Q: What is the target, and where does the binder sit?

A: It is a predicted DNA-binding protein from Deinococcus, possibly just one domain. A nanobody covers a site of helices and loops. No design here has been made or tested; structures and outcomes alike are computed.

Q: The target reads: MMTELPKLGTPARHALSELGITCLEDLTRFSRAQIGNLHGVGPRTMSLLQAALSARGLSFQTAEAQVNAAKAKKAERNKP

The starting nanobody reads: QVQLVESGGGLVQAGGSLRLSCAASGFTVSDHFMGWYRQAPGKQRELVAAIFENGGTNYADFVKGRFTISRGNAKNTVYLQMNSLSVEDTAVYYCATLGPDPRTGGYVLYWGQGTQVTVSS

Predicted complex (target, then binder):
Amino acid sequence: MMTELPKLGTPARHALSELGITCLEDLTRFSRAQIGNLHGVGPRTMSLLQAALSARGLSFQTAEAQVNAAKAKKAERNKP
Amino acid sequence: QVQLVESGGGLVQAGGSLRLSCAASGFTVSDHFMGWYRQAPGKQRELVAAIFENGGTNYADFVKGRFTISRGNAKNTVYLQMNSLSVEDTAVYYCATLGPDPRTGGYVLYWGQGTQVTVSS
Repeated sequence: MMTELPKLGTPARHALSELGITCLEDLTRFSRAQIGNLHGVGPRTMSLLQAALSARGLSFQTAEAQVNAAKAKKAERNKP
Repeated sequence: QVQLVESGGGLVQAGGSLRLSCAASGFTVSDHFMGWYRQAPGKQRELVAAIFENGGTNYADFVKGRFTISRGNAKNTVYLQMNSLSVEDTAVYYCATLGPDPRTGGYVLYWGQGTQVTVSS
């Protein structure tokens, strides 16, 4: 399911589009630090993105969450 | 040190196929965003295809269905399989990865030198 991004200023839209981010769900593939520290993405843009993610029950990816999800899938398949 | 080296470009007839390779060093491709971009003469560089850290992919509208981005983790390489090529696909193709910029503390794209793709009718 693809959810439209909130309306953003031109520098922010350009920065996100350069990473192939075209919908809200695409943001969940990046960490907060990766997105929040892009040139063209400032605190106002981050506030809008976080609010939109939270409204849909989504979040930025954490390194721990990404690693744990991959490990859990492998562990579930191999459990006796 | 991050390095990206594109290869596999060349001259191909319309309707043909090419497979581009992007060999990476200084980081692990499966841990980073990787993208293929292209720039034709007189035009702005544009995203062609992206592969995310979790393996998900995204394609520009103009290339969806004809091109496939993938990665070979054993060779630390990202690929772009290009099928059904047309003259409009003629461009220099670049790969890029998102990484930290120690000068600013932000994140920037790191680019390879590019590989020329020329499609003739």

Numbering each chain sequentially, what touches what?

A: Binder Phe33, Phe52 and Leu98 gather around target Phe30, with Phe33 and Leu98 also meeting target Leu19. Binder Tyr37 and Leu109 meet target Glu18, and binder Tyr107 lies along a helix.

Q: Binder Glu53, in CDR2, hydrogen-bonds to target Gln34. Would serine in its place mature affinity?

A: Yes, predicted affinity rises, and Ser53 enters the working design. It only grazes target Arg29 and Gln61, while binder Leu109 gains contact with target Leu19, so the smaller residue may let the binder settle better.

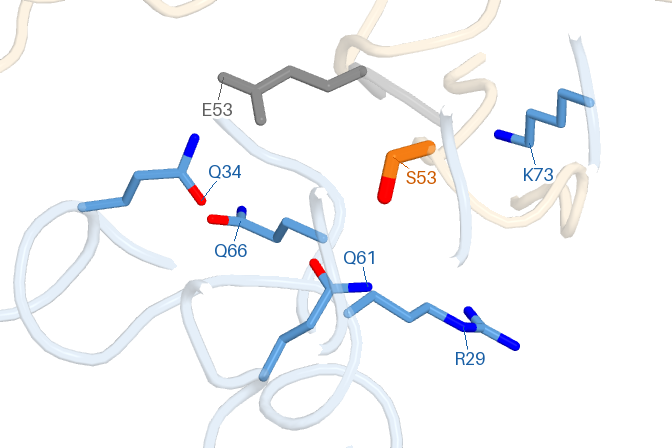
Serine (orange) in place of binder Glu53 (gray), with target Arg29, Gln34 and Gln61 (blue). The close-ups each come from a single predicted structure, whose polar contacts are dashed; only those that persist from model to model count as bonds in the text.

Q: Binder Asn58 hydrogen-bonds to target Asp26 and the Gly20 backbone. What is expected of aspartate in its place?

A: Binding is likely much impaired. No reliable pose emerges, perhaps because target Asp26 repels the new carboxylate.

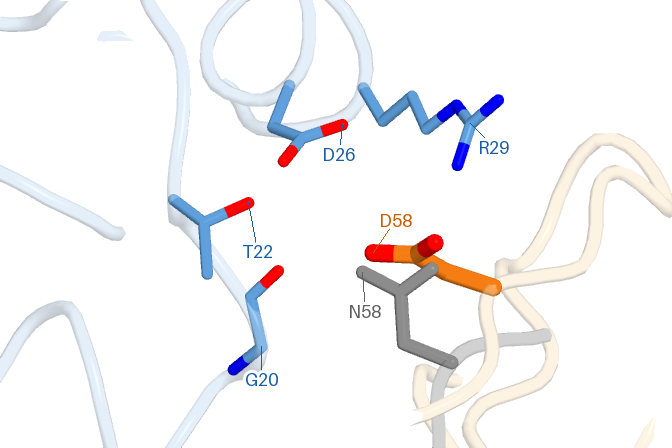
Aspartate in place of Asn58, with target Gly20 and Asp26.

Q: Is it favourable to put arginine in place of that Asn58, plus glutamate in place of Gly106, which grazes target Asn37 from CDR3?

A: Favourable, by prediction, and both are kept. Arg58 hydrogen-bonds to target Gly20 and Thr22 and forms a salt bridge with Asp26; Glu106 hydrogen-bonds to target His39. Either swap could contribute.

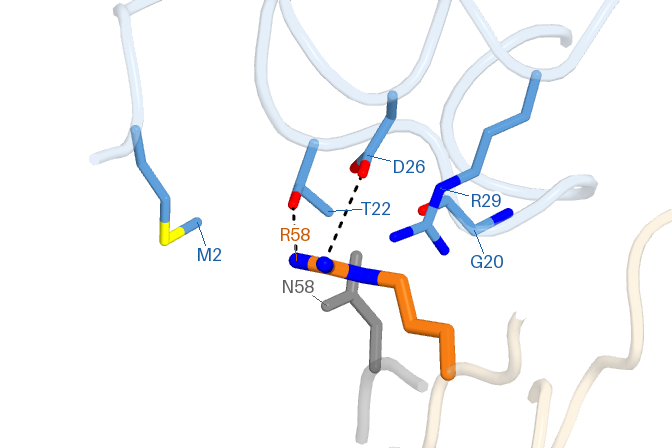
Arginine in place of Asn58, with target Gly20, Thr22 and Asp26.

Q: Binder Phe52 rests against target Arg29 and Phe30. Would isoleucine there, with asparagine in place of the salt-bridging Arg58, beat the working design?

A: Probably not; it is predicted to fall far short, without a dependable pose. Earlier designs dock with Asn58, which casts suspicion on isoleucine without isolating it.

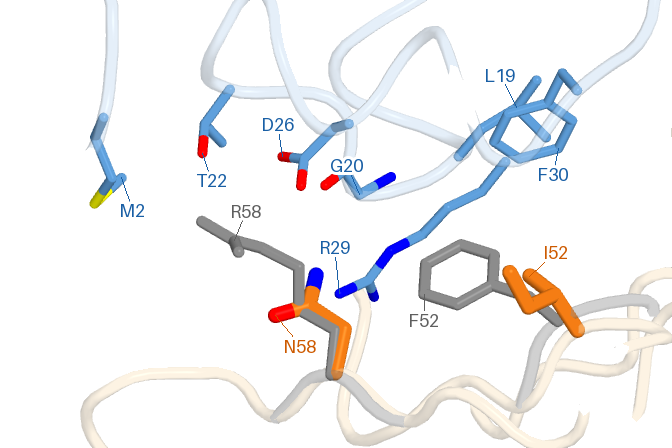
Isoleucine in place of Phe52 and asparagine in place of Arg58, overlaid on the earlier pose, with target Asp26 and Phe30.

Q: Binder Tyr107, in CDR3, lies against target Ala33, Gln34 and Asn37, pairing backbones with Asn37. Does leucine in its place make a stronger binder?

A: No, a weaker one, as modelled. Leucine reaches target Leu38 and the His39 backbone but leaves Ala33, and binder Leu98 loses target Phe30 and Gln34. That disturbed packing may be the cost.

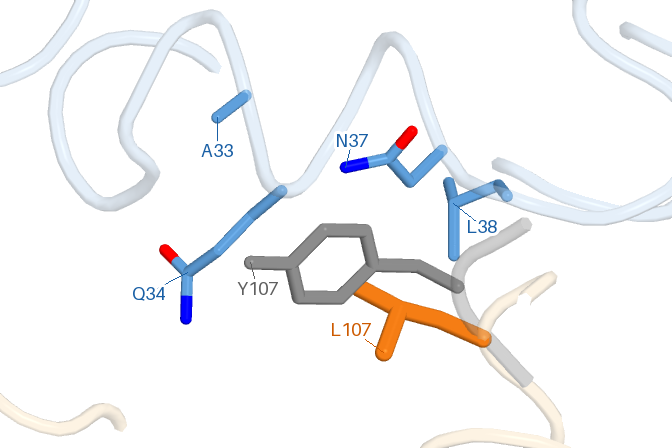
Leucine in place of Tyr107, with target Ala33, Gln34 and Leu38.

Q: Binder Ser53 now hydrogen-bonds to target Gln61, and Glu106 to target His39. Could glutamate in place of Ser53 and lysine in place of Glu106 boost binding?

A: No, they are expected to reduce it. Glu53 bonds to target Gln34 again, and Lys106 leans on target Asn37. Losing either former hydrogen bond could matter.

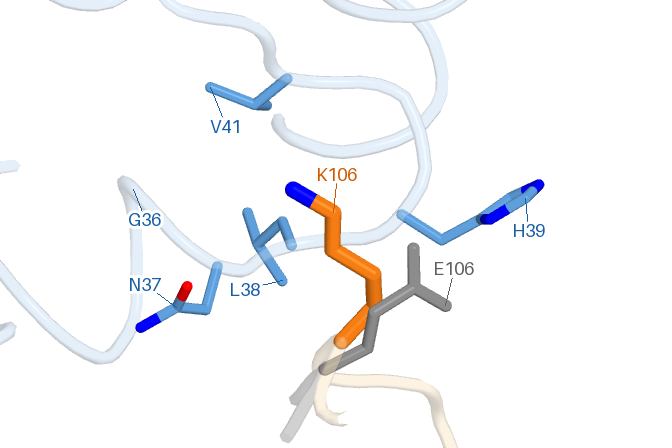
Lysine in place of Glu106, with target Asn37 and His39.

Q: Binder Ser30, in CDR1, has no steady partner. Would tryptophan in its place mature affinity?

A: No, predicted affinity stays flat. The ring meets target Arg77, apparently too peripheral a contact to help.

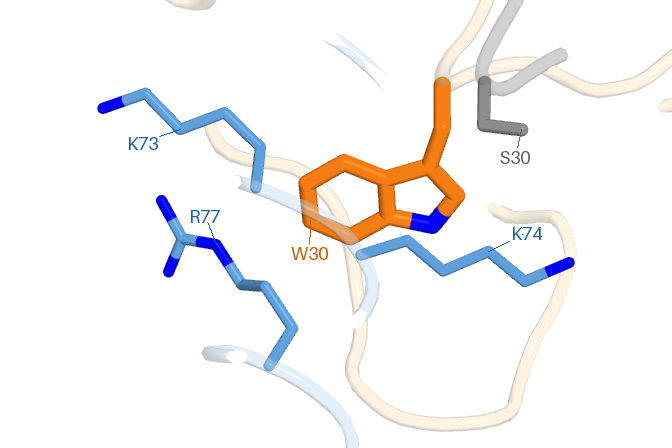
Tryptophan in place of Ser30, with target Lys73 and Arg77.

Q: What is expected of glutamine in place of Gly55, which brushes target Lys73, together with glycine in place of the helix-hugging Tyr107?

A: Binding is likely much impaired. Gln55 rests on target Lys73, Gly107 keeps only the backbone bond, the pose shifts, and binder Arg58 loses target Thr22. Removing the ring is a plausible cause, though not isolated.

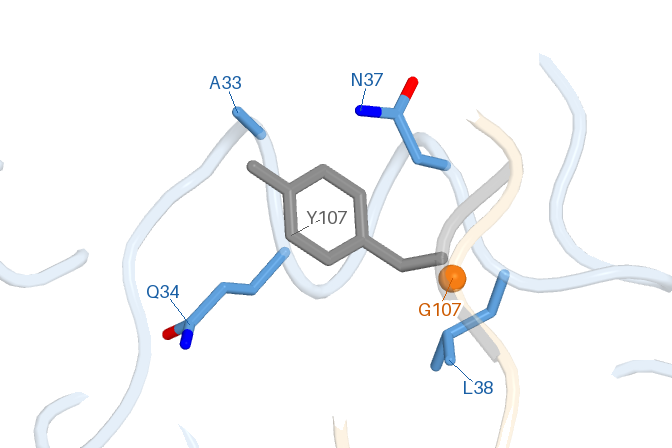
Glycine in place of Tyr107, with target Ala33, Gln34 and Asn37.

Q: Binder Gly105 skims target Asn37, and Leu109 presses on target Glu18 and Leu19. Are serine in place of Gly105 and glutamine in place of Leu109 favourable together?

A: Strongly unfavourable, by prediction. Serine still only skims its partner, and glutamine scarcely reaches either of leucine's. Lost hydrophobic packing seems likelier to blame, but the trial cannot separate the swaps.

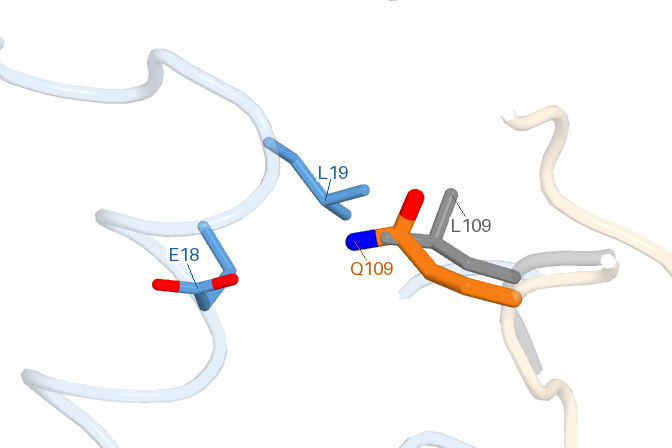
Glutamine in place of Leu109, with target Glu18 and Leu19.

Q: Would aspartate in place of Phe52, which covers target Arg29 and Phe30, beat the working design?

A: Probably not; it is computed to fall short. Aspartate forms a salt bridge with Arg29, but both it and binder Leu98 lose target Phe30. The charge pairing may only partly repay the lost packing.

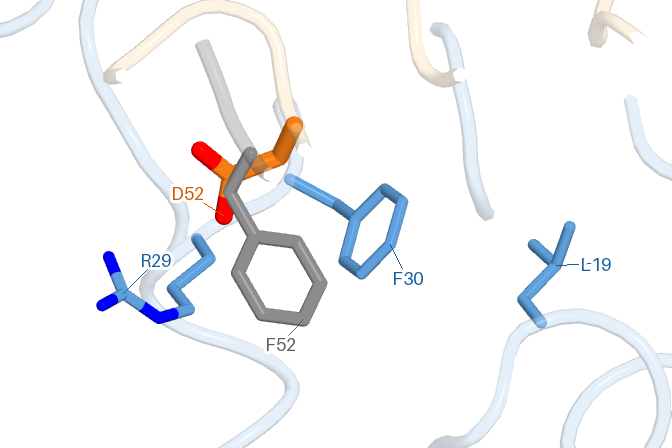
Aspartate in place of Phe52, with target Arg29 and Phe30.

Q: Binder Leu98, in CDR3, nestles against target Leu19, Phe30 and Gln34. Does aspartate in its place make a stronger binder?

A: No, a far weaker one is predicted, with no trustworthy pose. Burying a charge against hydrophobic residues is probably too costly.

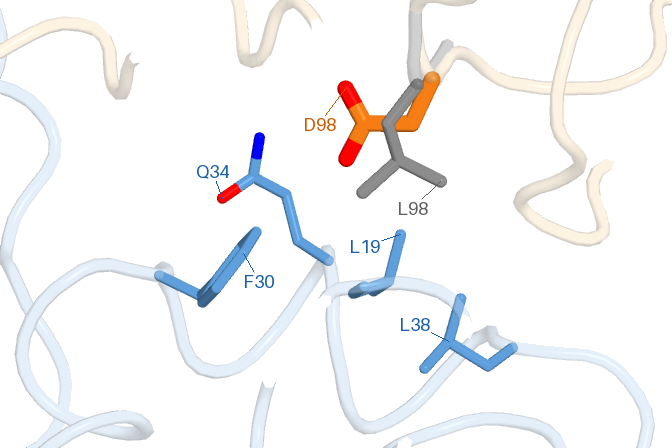
Aspartate in place of Leu98, overlaid on the earlier pose, with target Leu19 and Phe30.

Q: Could tryptophan in place of Tyr107, along target Ala33, Gln34 and Asn37, boost binding?

A: No, modelled binding drops sharply. Only the Asn37 contacts survive, suggesting that the larger ring fits poorly against the helix.

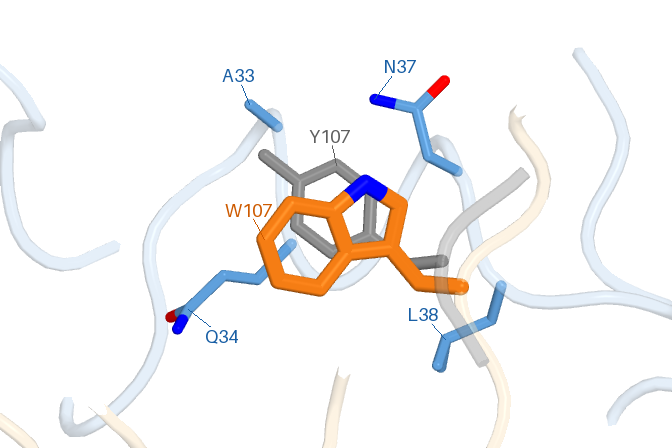
Tryptophan in place of Tyr107, with target Ala33, Gln34 and Asn37.

Q: Binder Asn54, in CDR2, hardly reaches target Arg29, Gln61 and Lys73. Would aspartate in its place mature affinity?

A: Yes, predicted affinity improves, and Asp54 joins the working design. It lies against target Arg29 in a salt bridge, and binder Ser53 bonds to that arginine's backbone. These gains seem to outweigh binder Glu106 losing its bond to target His39.

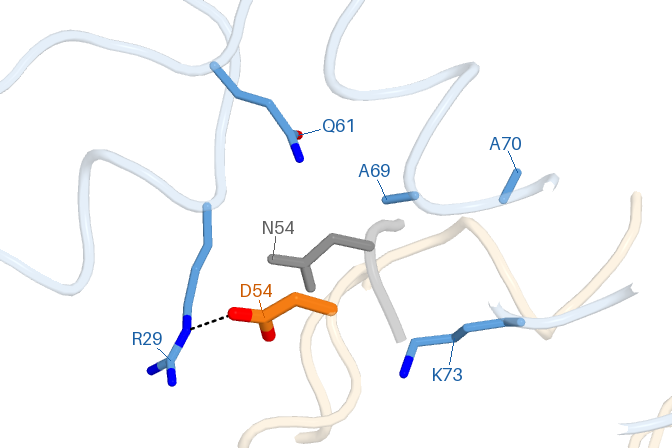
Aspartate in place of Asn54, with target Arg29, Gln61 and Lys73.

Q: What is expected of phenylalanine in place of Tyr107, on that same target helix?

A: Binding is likely comparable, and tyrosine stays. The ring still covers target Ala33 and Gln34 and the backbone bond holds, so the hydroxyl looks dispensable.

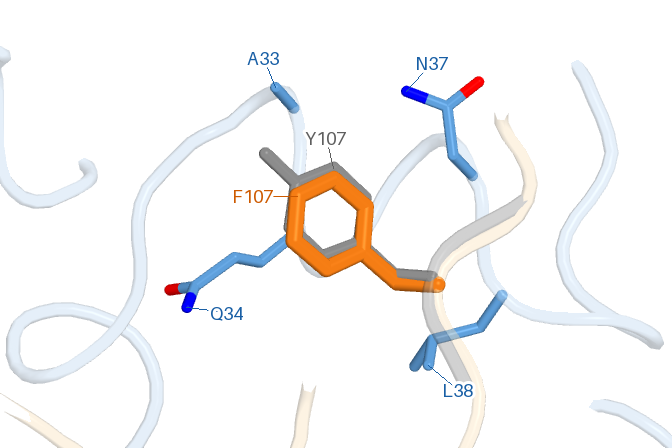
Phenylalanine in place of Tyr107, with target Ala33, Gln34 and Asn37.

Q: Binder Ser30 now brushes target Lys73. Is phenylalanine in its place favourable or unfavourable?

A: Neither; the prediction is neutral. Like tryptophan, it reaches target Arg77 to no apparent benefit.

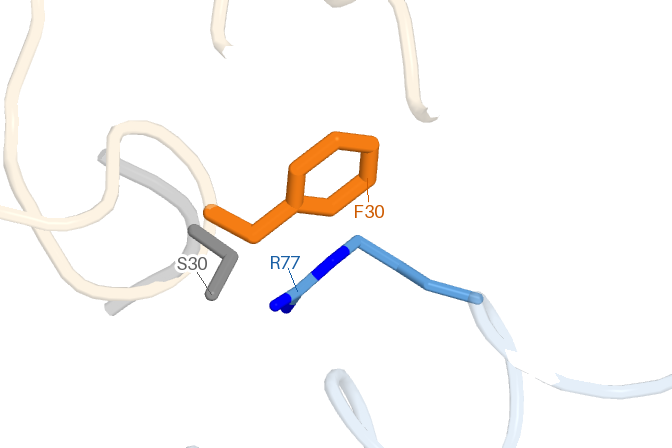
Phenylalanine in place of Ser30, with target Arg77.

Q: Would leucine in place of Phe52, against target Arg29 and Phe30, beat the working design?

A: Probably not; it is modelled to fall far short. Leucine keeps both partners, but binder Ser53 and Asp54 lose contacts with target Arg29, and binder Leu98 leaves target Phe30. The flat ring may hold its neighbours in position.

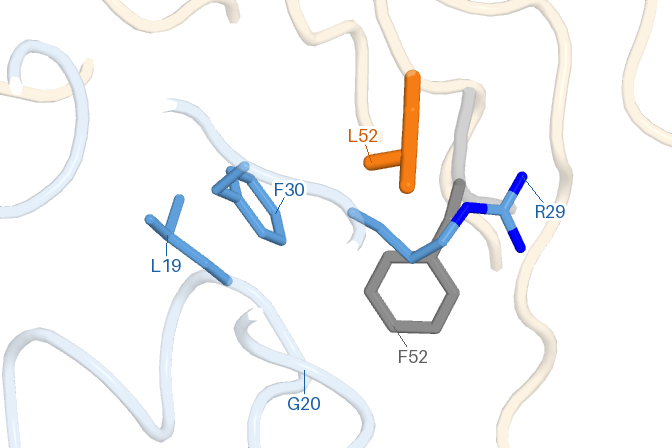
Leucine in place of Phe52, with target Arg29 and Phe30.

Q: Binder Glu106 now only grazes target Asn37 and His39. Does glycine in its place make a stronger binder?

A: No, a weaker one by prediction, so glutamate contributes in its own right. Glycine still skims Asn37, and the contacts do not explain the difference.

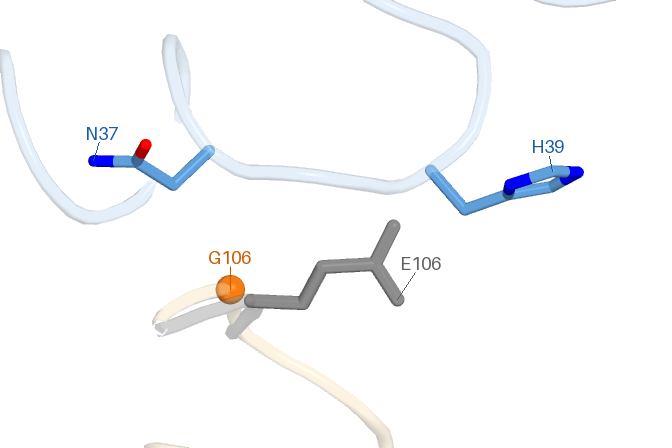
Glycine in place of Glu106, with target Asn37 and His39.

Q: Binder Ser53 bonds to the target's Arg29 backbone, and Tyr107 covers the helix. Could aspartate in place of Ser53 and threonine in place of Tyr107 boost binding?

A: No, expected binding stays level, and neither is kept. The Asp53 backbone bonds to target Lys73. Thr107 touches target Gln34, Asn37 and Leu38 and adds a bond to the Gln34 backbone. That may replace the ring's contribution, or the swaps may offset each other.

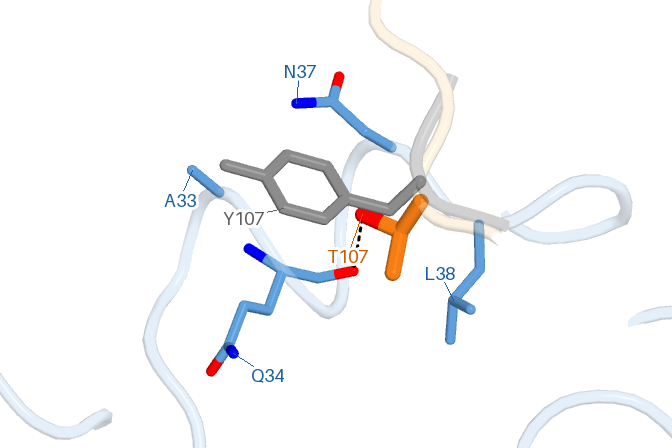
Threonine in place of Tyr107, with target Gln34, Asn37 and Leu38.

Q: Binder Phe33 sits on target Leu19 and Phe30, while Asp54 pairs with target Arg29. Would valine in place of Phe33 and tryptophan in place of Asp54 mature affinity?

A: No, predicted affinity erodes severely, leaving no credible pose. Less hydrophobic cover, the lost salt bridge, or both could be responsible.

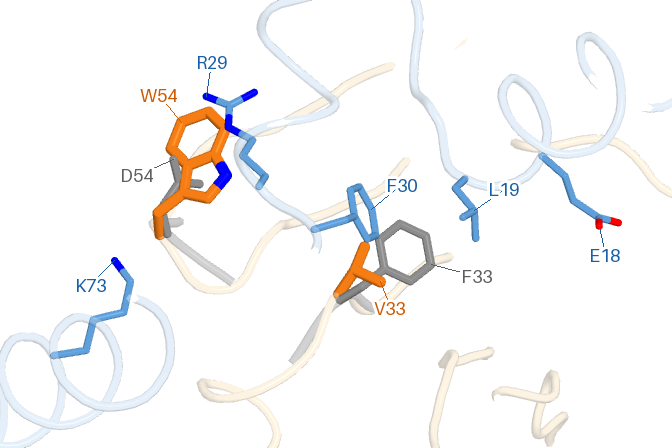
Valine in place of Phe33 and tryptophan in place of Asp54, overlaid on the earlier pose, with target Leu19, Arg29 and Phe30.

Q: Which design is best overall?

A: The one carrying Ser53, Asp54, Arg58 and Glu106, predicted to bind far better than the start, with a confidently modelled interface: QVQLVESGGGLVQAGGSLRLSCAASGFTVSDHFMGWYRQAPGKQRELVAAIFSDGGTRYADFVKGRFTISRGNAKNTVYLQMNSLSVEDTAVYYCATLGPDPRTGEYVLYWGQGTQVTVSS

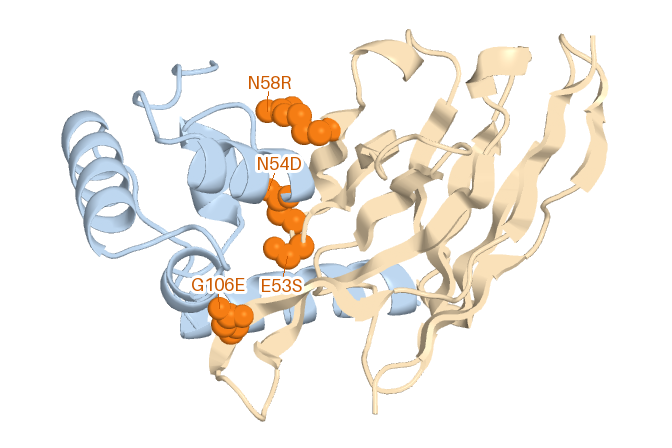
The final complex, target pale blue and binder pale orange, with changed side chains as orange spheres.

Q: What does this target want from a binder?

A: The predictions favour hydrophobic cover over target Leu19 and Phe30, supplied by binder Phe33, Phe52, Leu98 and Leu109. Around it they favour complementary charges, Arg58 for target Asp26 and Asp54 for target Arg29, along with a small serine at binder position 53 and glutamate at 106. Binder position 107 suits tyrosine or phenylalanine, and possibly threonine.

They disfavour aspartate at binder positions 58 or 98, leucine or aspartate at 52, and leucine or tryptophan at 107. Aromatic rings at binder position 30 add a contact but no predicted gain.